# Reshaping a nanobody against a cation diffusion facilitator

The target is a cation diffusion facilitator family transporter from Rhodospirillales, possibly just one domain of it: MRSLGVLMDRELPDSERKRVREVVLSHPEARGLHDLRTRSTGTGEHIEFHLELDPDLTLARAHDITDDIEQHLRAAFPTAEFTIHQEPAGLEDERLDHRLRR

The starting binder is a nanobody of 126 residues: QVQLVESGGGLVQAGDSLRLSCAASGRTLSNPRMGWFRQALGKEREFVAVILRFDDVTYYTDSVKGRFTISRDNAKNTVYLQMNSLKPEDTAVYYCARADNDEPVRPAREEDFDYWGQGTQVTVSS

Computed backbone of the complex, before any changes:
Amino acid sequence: MRSLGVLMDRELPDSERKRVREVVLSHPEARGLHDLRTRSTGTGEHIEFHLELDPDLTLARAHDITDDIEQHLRAAFPTAEFTIHQEPAGLEDERLDHRLRR
Amino acid sequence: QVQLVESGGGLVQAGDSLRLSCAASGRTLSNPRMGWFRQALGKEREFVAVILRFDDVTYYTDSVKGRFTISRDNAKNTVYLQMNSLKPEDTAVYYCARADNDEPVRPAREEDFDYWGQGTQVTVSS
Repeated sequence: MRSLGVLMDRELPDSERKRVREVVLSHPEARGLHDLRTRSTGTGEHIEFHLELDPDLTLARAHDITDDIEQHLRAAFPTAEFTIHQEPAGLEDERLDHRLRR
Repeated sequence: QVQLVESGGGLVQAGDSLRLSCAASGRTLSNPRMGWFRQALGKEREFVAVILRFDDVTYYTDSVKGRFTISRDNAKNTVYLQMNSLKPEDTAVYYCARADNDEPVRPAREEDFDYWGQGTQVTVSS
């Protein structure tokens, strides 16, 4: 009989999702995070998101920042697998209508 | 109100160690996100280190990695910066800072912190 403990499509609790965001967004070079997707598995978690970085970074520097973030995420979520998509920052503010703040 | 008071600064020689302390008083959340910043004469204030709320995950600016360690003592409501192998380039006023949010809204270095100490001078002579 297959184990019923594998819940491949369930999101992590809000507290854990906030924990992911805190680790990512506290990095001094992180510019933002969006499309956070999380799910628990029978043995751990899968965590996927888009990491917004300064568009003027070299590829090597962007890689180093992403590795540093992933390393700290692994300390916080030792059984998780990560998929991190690098993305240039700067377009998200234009999608928010700041004129509603007048 | 929250007050942050730094101590432990002073004049030291290159290669020496120094430990800064930041004592928090007033009404505080348990284990808030805390950081250290520094400002050398004639320069912009820069990020040095941060310690996060839940897992004591830490980040450092590149120039201090491997030499500086941020830590906290929850019972004393105090955050520390252990500074080893000090260099003249580490000369600055060091500021302790506290953020009250659960997570940064924007990853702005100074803008993410709500409370600041008055600073403590660290001078490293050659």

The site spans two helical stretches of the target, Lys18 to Ser26 and Arg61 to Ala76, plus a loop from His27 to Ala30 and the strand residue Arg31. The nanobody meets it with its three binding loops (CDR1, CDR2 and CDR3) and some framework. Numbering is sequential along each chain and follows no antibody scheme.

Every structure and outcome here is computed rather than measured. Each mutant carries replacements in the binder and is compared with the parent sequence, the best design so far.

1. Carrying tyrosine in place of Arg33, phenylalanine in place of Tyr59 and glycine in place of Arg109, the nanobody is predicted to bind far more weakly than the parent sequence. Arg33 in CDR1 ordinarily forms a salt bridge with target Glu22, while Tyr59 in CDR2 hydrogen-bonds to the backbone of target Val23. Arg109 has no stable partner. The mutant cannot be placed reliably, plausibly because it lacks both the Arg33 charge and the Tyr59 hydroxyl.

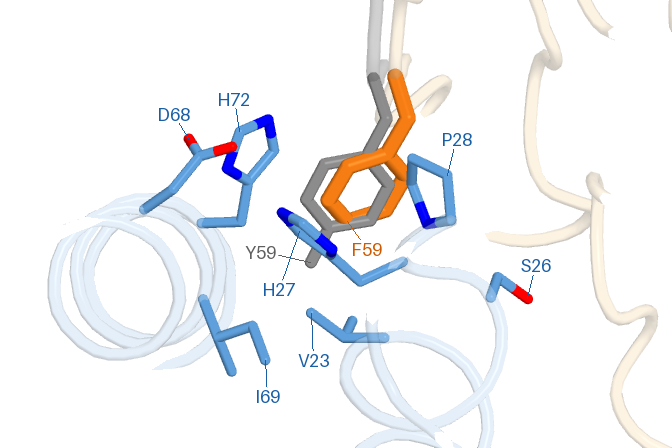
Phenylalanine (orange) in place of binder Tyr59 (gray), with target residues including Val23, Pro28 and His72 in blue. Throughout, dashed lines are the polar contacts of just the one model drawn; the text follows the consensus of the predictions, so the two can differ.

2. The mutant with glycine in place of Arg33, leucine in place of Thr58 and tryptophan in place of Tyr59 is modeled as a severely compromised binder. Its position is uncertain. Glycine cannot pair with target Glu22, and tryptophan may be too large for the tyrosine's seat among target Val23, Ser26, His27, Pro28 and His72. Thr58 bonds to that histidine through its backbone, so its side chain may matter less.

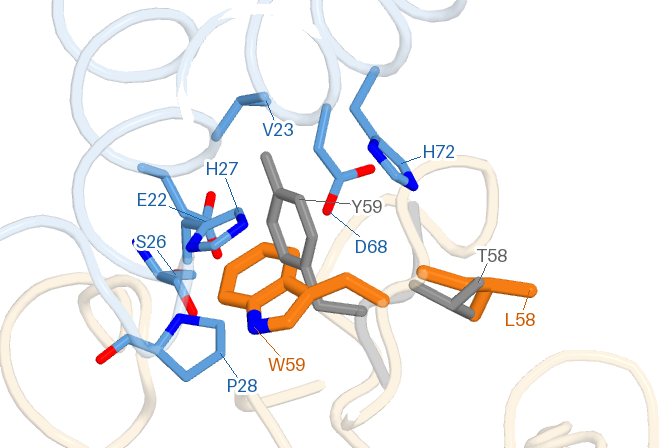
Tryptophan at 59 and leucine at 58, laid onto the parent's pose near target Val23, Pro28 and His72.

3. Modeled here are asparagine in place of Asp55, tyrosine in place of Asp102 and glutamine in place of Glu103, and they appear to impair binding greatly. In the parent, Asp55 pairs with target Arg19, and the two CDR3 acids graze target Lys18. No dependable pose emerges, perhaps because three negative charges vanish beside a positive patch.

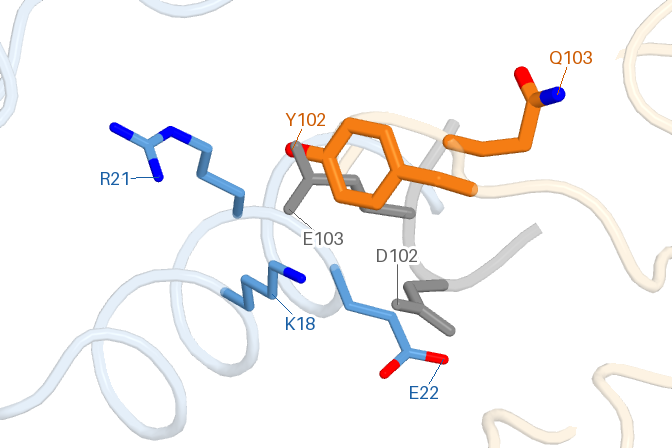
Tyrosine at 102 and glutamine at 103, laid onto the parent's pose beside target Lys18, Arg21 and Glu22.

4. For isoleucine in place of Val57, alanine in place of Pro107 and glutamine in place of Glu110, the prediction is stronger binding. Ile57 keeps the contact with target His72 and also reaches Val23. Position 107 gives up packing against target Leu25 and just brushes Ala30, while 110 has no lasting contact. The larger hydrophobic side chain at 57 may help, though its effect is not isolated. All three replacements enter the parent sequence.

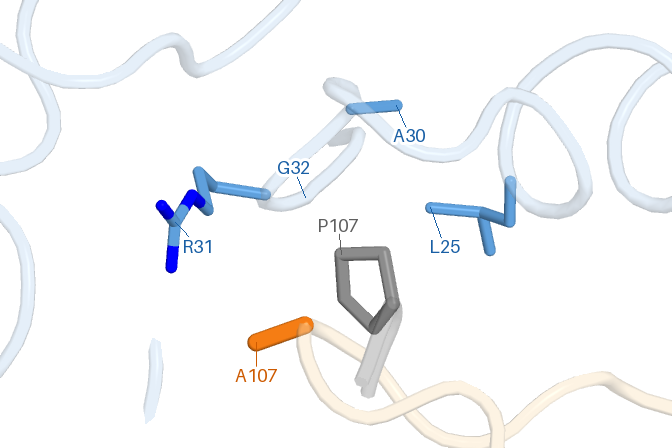
Alanine in place of Pro107, near target Leu25, Ala30 and Arg31.

5. With serine in place of Thr58, valine in place of Asp102 and isoleucine in place of Arg106, predicted binding roughly matches the parent's. Serine preserves the backbone bond to target His72. Salt bridges from Asp102 to target Lys18 and from binder Arg53 to target Glu22 disappear, and contact with target Arg31 loosens, suggesting these are dispensable here. The parent stays.

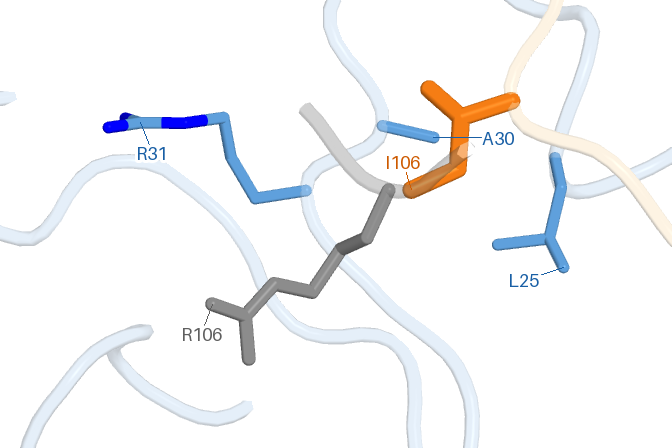
Isoleucine in place of Arg106 near target Leu25 and Arg31, with the parent laid onto the mutant's pose.

6. The mutant with leucine in place of Asp55 and isoleucine in place of Val105 behaves in the model as an improved binder. Leu55 still rests on target Ala76, a suitably nonpolar partner, although the bridges to target Arg19 and between binder Arg53 and target Glu22 are lost. Ile105 only skims the surface, but its neighbors gain: Pro104 packs against target Lys18 and Arg21, and Arg106 hydrogen-bonds to the backbone of target Ala30. CDR3 may therefore sit better. Both replacements are kept.

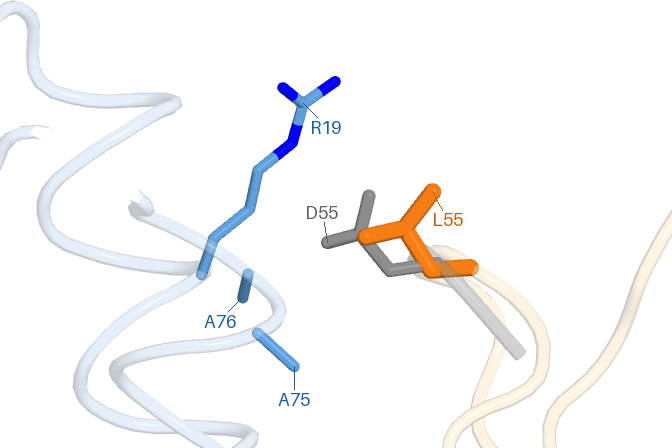
Leucine in place of Asp55, with target Arg19, Ala75 and Ala76.

7. This model has lysine in place of Arg33, histidine in place of Leu52 and valine in place of Ala108, and predicted binding falls sharply. The original residues lie against target Glu22 (Arg33 and Leu52), Ser26 (Leu52) and Pro28 (Ala108). The mutant has no trustworthy pose. Lysine's shorter reach, histidine's polarity or valine's bulk could each spoil a close fit.

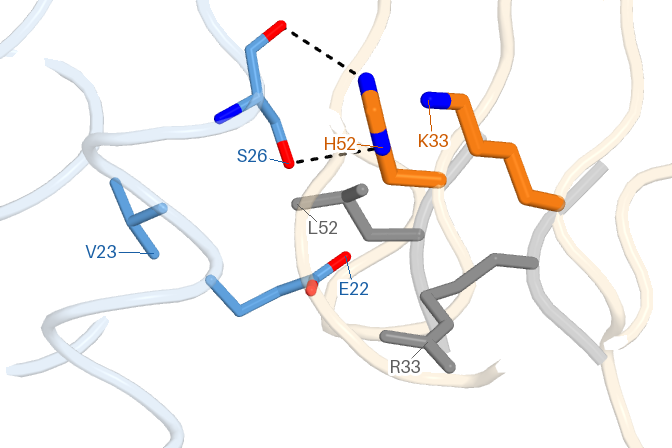
Histidine at 52 and lysine at 33, with target Glu22, Val23 and Ser26.

8. For tyrosine in place of each of Phe54, Asp112 and Phe113, the predicted call is enhanced binding. Tyr54 in CDR2 stays against target Arg19 but leaves Ala76, and neither CDR3 position holds a contact before or after. The contacts do not explain the gain. All three tyrosines are carried forward.

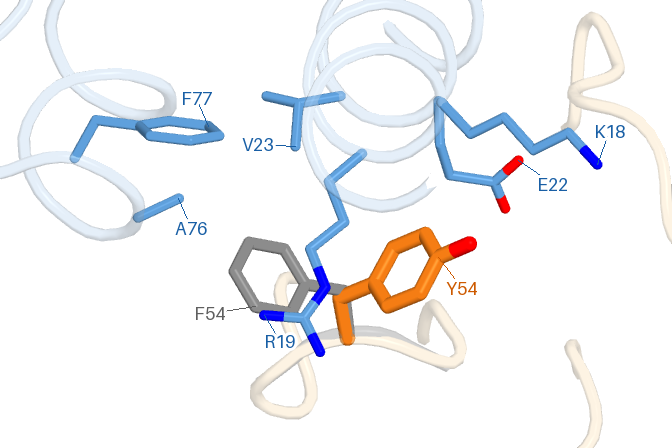
Tyrosine in place of Phe54, near target Arg19, Glu22 and Ala76.

9. Carrying glutamate in place of Leu52, histidine in place of Pro104 and tyrosine in place of Ala108, the binder forms a far weaker predicted interaction than the parent. The model cannot settle its placement. Glu52 would put a negative charge beside target Glu22. Losing proline may also loosen CDR3 along that helix, and tyrosine may crowd target Pro28.

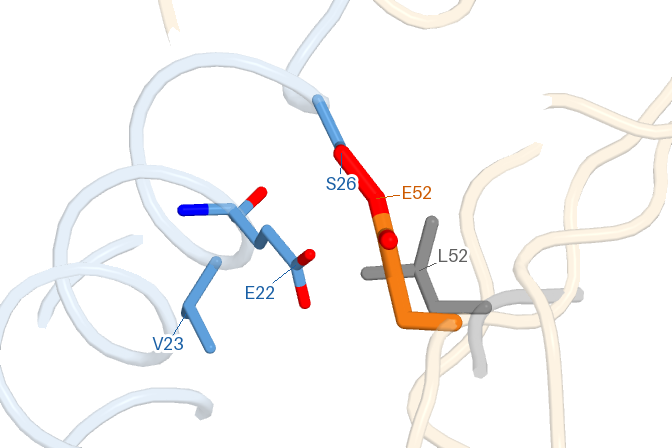
Glutamate in place of Leu52, with target Glu22, Val23 and Ser26.

10. The mutant with isoleucine in place of Leu55 and glutamate in place of Tyr59 is computed to be a much poorer binder. It finds no reliable pose. The change beside target Ala76 is conservative, so suspicion falls on 59, where glutamate cannot reproduce an aromatic ring's packing against target Pro28 and His72.

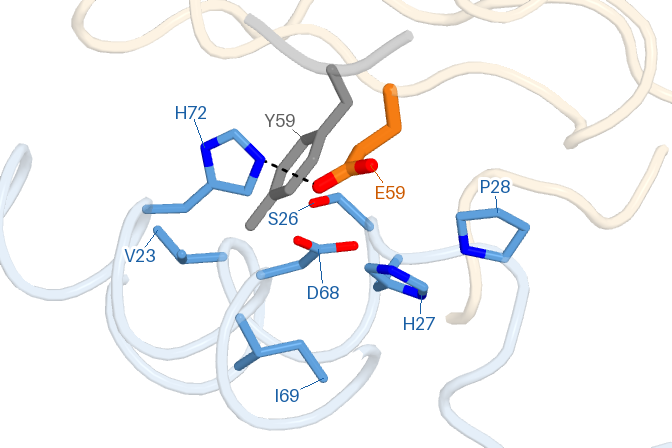
Glutamate in place of Tyr59, near target Val23, Pro28, Asp68 and His72.

11. Here the model tests leucine in place of Ile105 and glutamate in place of Ala107, which appear to weaken binding greatly. Glu107 touches target Ser26 as alanine did, and Leu105 remains peripheral. Elsewhere, binder Glu103 and Pro104 lose target Lys18, and Arg106 leaves target Leu25. New contacts, from Ile57 to target Val23 and from Arg106 to the backbone of target Arg31, seem not to offset what may be a shifted CDR3.

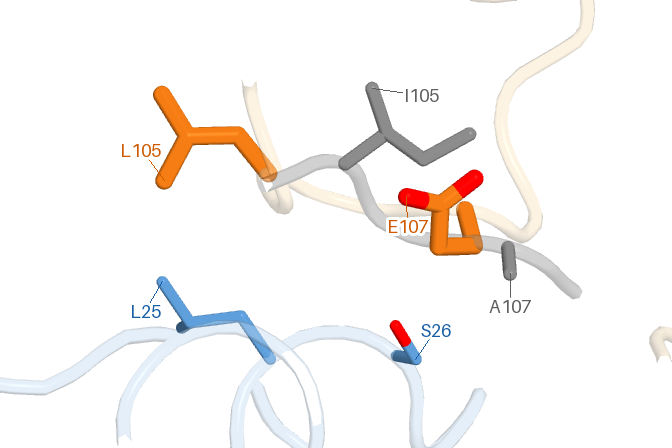
Glutamate at 107 and leucine at 105, with target Leu25 and Ser26.

12. For phenylalanine in place of Leu52, threonine in place of Ile105 and serine in place of Ala107, the prediction is much reduced binding. Phe52 still meets target Glu22 and Ser26, Ser107 still meets that serine, and Thr105 makes only glancing contact. So little changes that the contacts leave the drop unexplained.

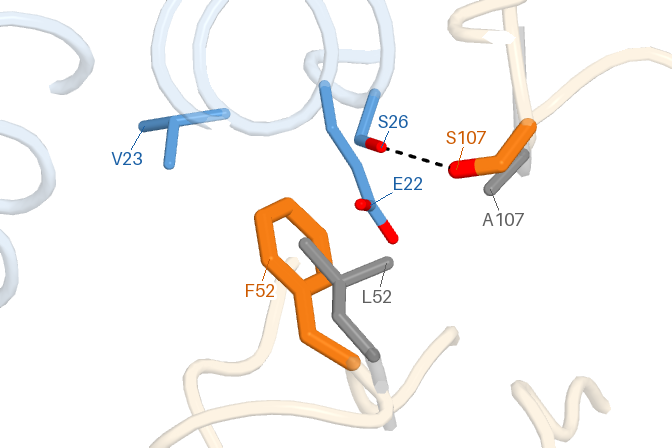
Phenylalanine at 52 and serine at 107, with target Glu22, Val23 and Ser26.

13. With serine in place of both Leu29 and Tyr54, the binder is expected to hold about as well as the parent. Binder position 29 has no steady partner either way. Ser54 gives up the contact with target Arg19, suggesting the ring is not essential. Neither replacement is kept.

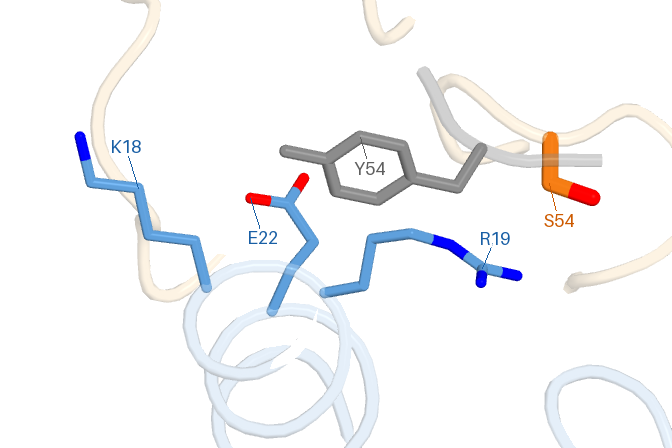
Serine in place of Tyr54, with target Lys18, Arg19 and Glu22.

14. The mutant with threonine in place of Ile57, leucine in place of Tyr59 and asparagine in place of Pro104 is modeled as a far weaker binder. Its pose is unresolved. Leucine cannot make tyrosine's hydrogen bond to target Val23, threonine offers target His72 less nonpolar surface, and asparagine lacks the ring that lay against target Lys18, Arg21 and Glu22. Any of these could contribute.

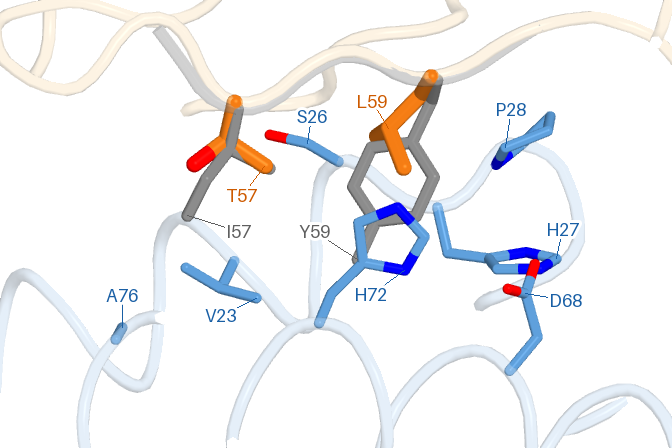
Leucine at 59 and threonine at 57, laid onto the parent's pose near target Val23, Pro28 and His72.

15. Modeled next are methionine in place of Leu55 and leucine in place of Arg106, which appear to leave binding about unchanged. Met55 only brushes target Arg19 and Ala76, while binder Leu52 gains target Val23. Leu106 retains the packing against target Leu25 and Arg31. It loses the bond to target Ala30 but also removes a positive charge beside Arg31, possibly an even trade. The parent is retained.

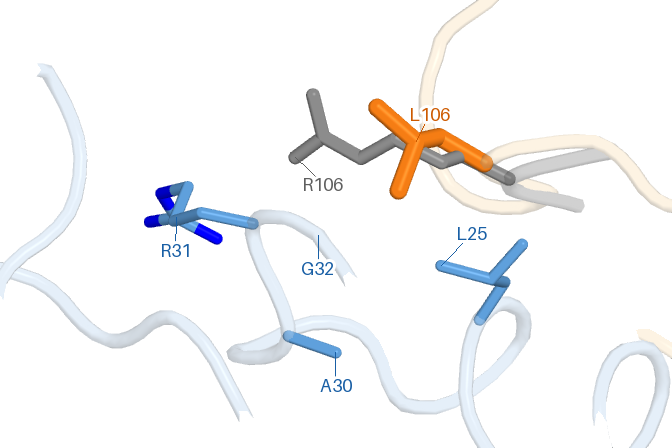
Leucine in place of Arg106, near target Leu25, Ala30 and Arg31.

16. For asparagine in place of Thr58 and glutamate in place of Arg106, the predicted call is reduced binding. The backbone bond to target His72 survives. Glutamate might be expected to pair with target Arg31, yet it hardly reaches that residue or Leu25 and loses the Ala30 bond. Binder Arg109 also brings its positive charge near target Arg31, which may add to the cost.

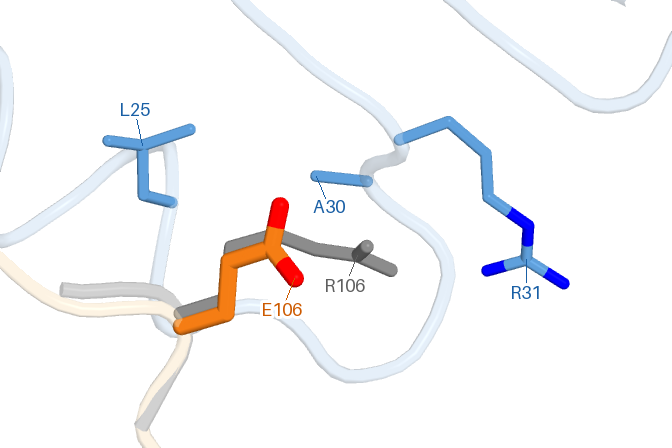
Glutamate in place of Arg106, with target Leu25, Ala30 and Arg31.

The best design is mutant 8, which includes the replacements from mutants 4 and 6 and is predicted to bind far better than the start, with a confidently modeled interface: QVQLVESGGGLVQAGDSLRLSCAASGRTLSNPRMGWFRQALGKEREFVAVILRYLDITYYTDSVKGRFTISRDNAKNTVYLQMNSLKPEDTAVYYCARADNDEPIRAARQEYYDYWGQGTQVTVSS

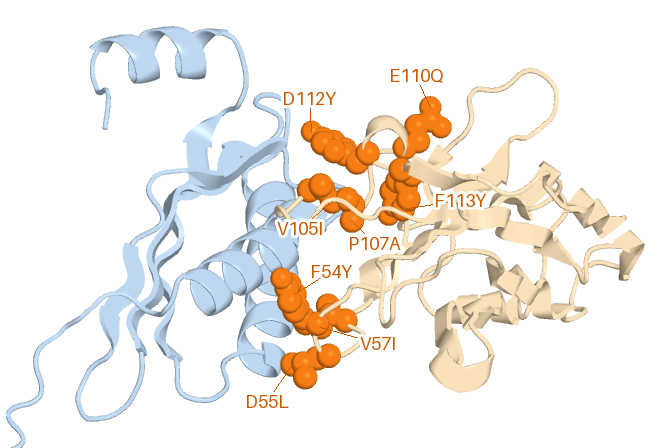
The final complex, with the target pale blue, the binder pale orange and side chains that differ from the start as orange spheres.

The predictions favor a core of binder Tyr59 bonded to the backbone of target Val23, Arg33 paired with target Glu22, and Leu52 packed against that glutamate. Every mutant altering these fares far worse, as do those altering Pro104 or Ala108, though always alongside other replacements. In the framework, Phe47 covers target Pro28, while Asp62 and Lys65 pair with target Arg61 and Asp68.

Around this core, the predictions lean toward hydrophobic side chains at binder positions 55, 57 and 105, alanine at 107, and arginine or leucine at 106 to lie along target Leu25 and Arg31. Binder positions 54 and 58 look more forgiving. The models argue against acids at 52, 59, 106 or 107, extra bulk at 108, and removing the acids facing target Lys18 and Arg19 all at once.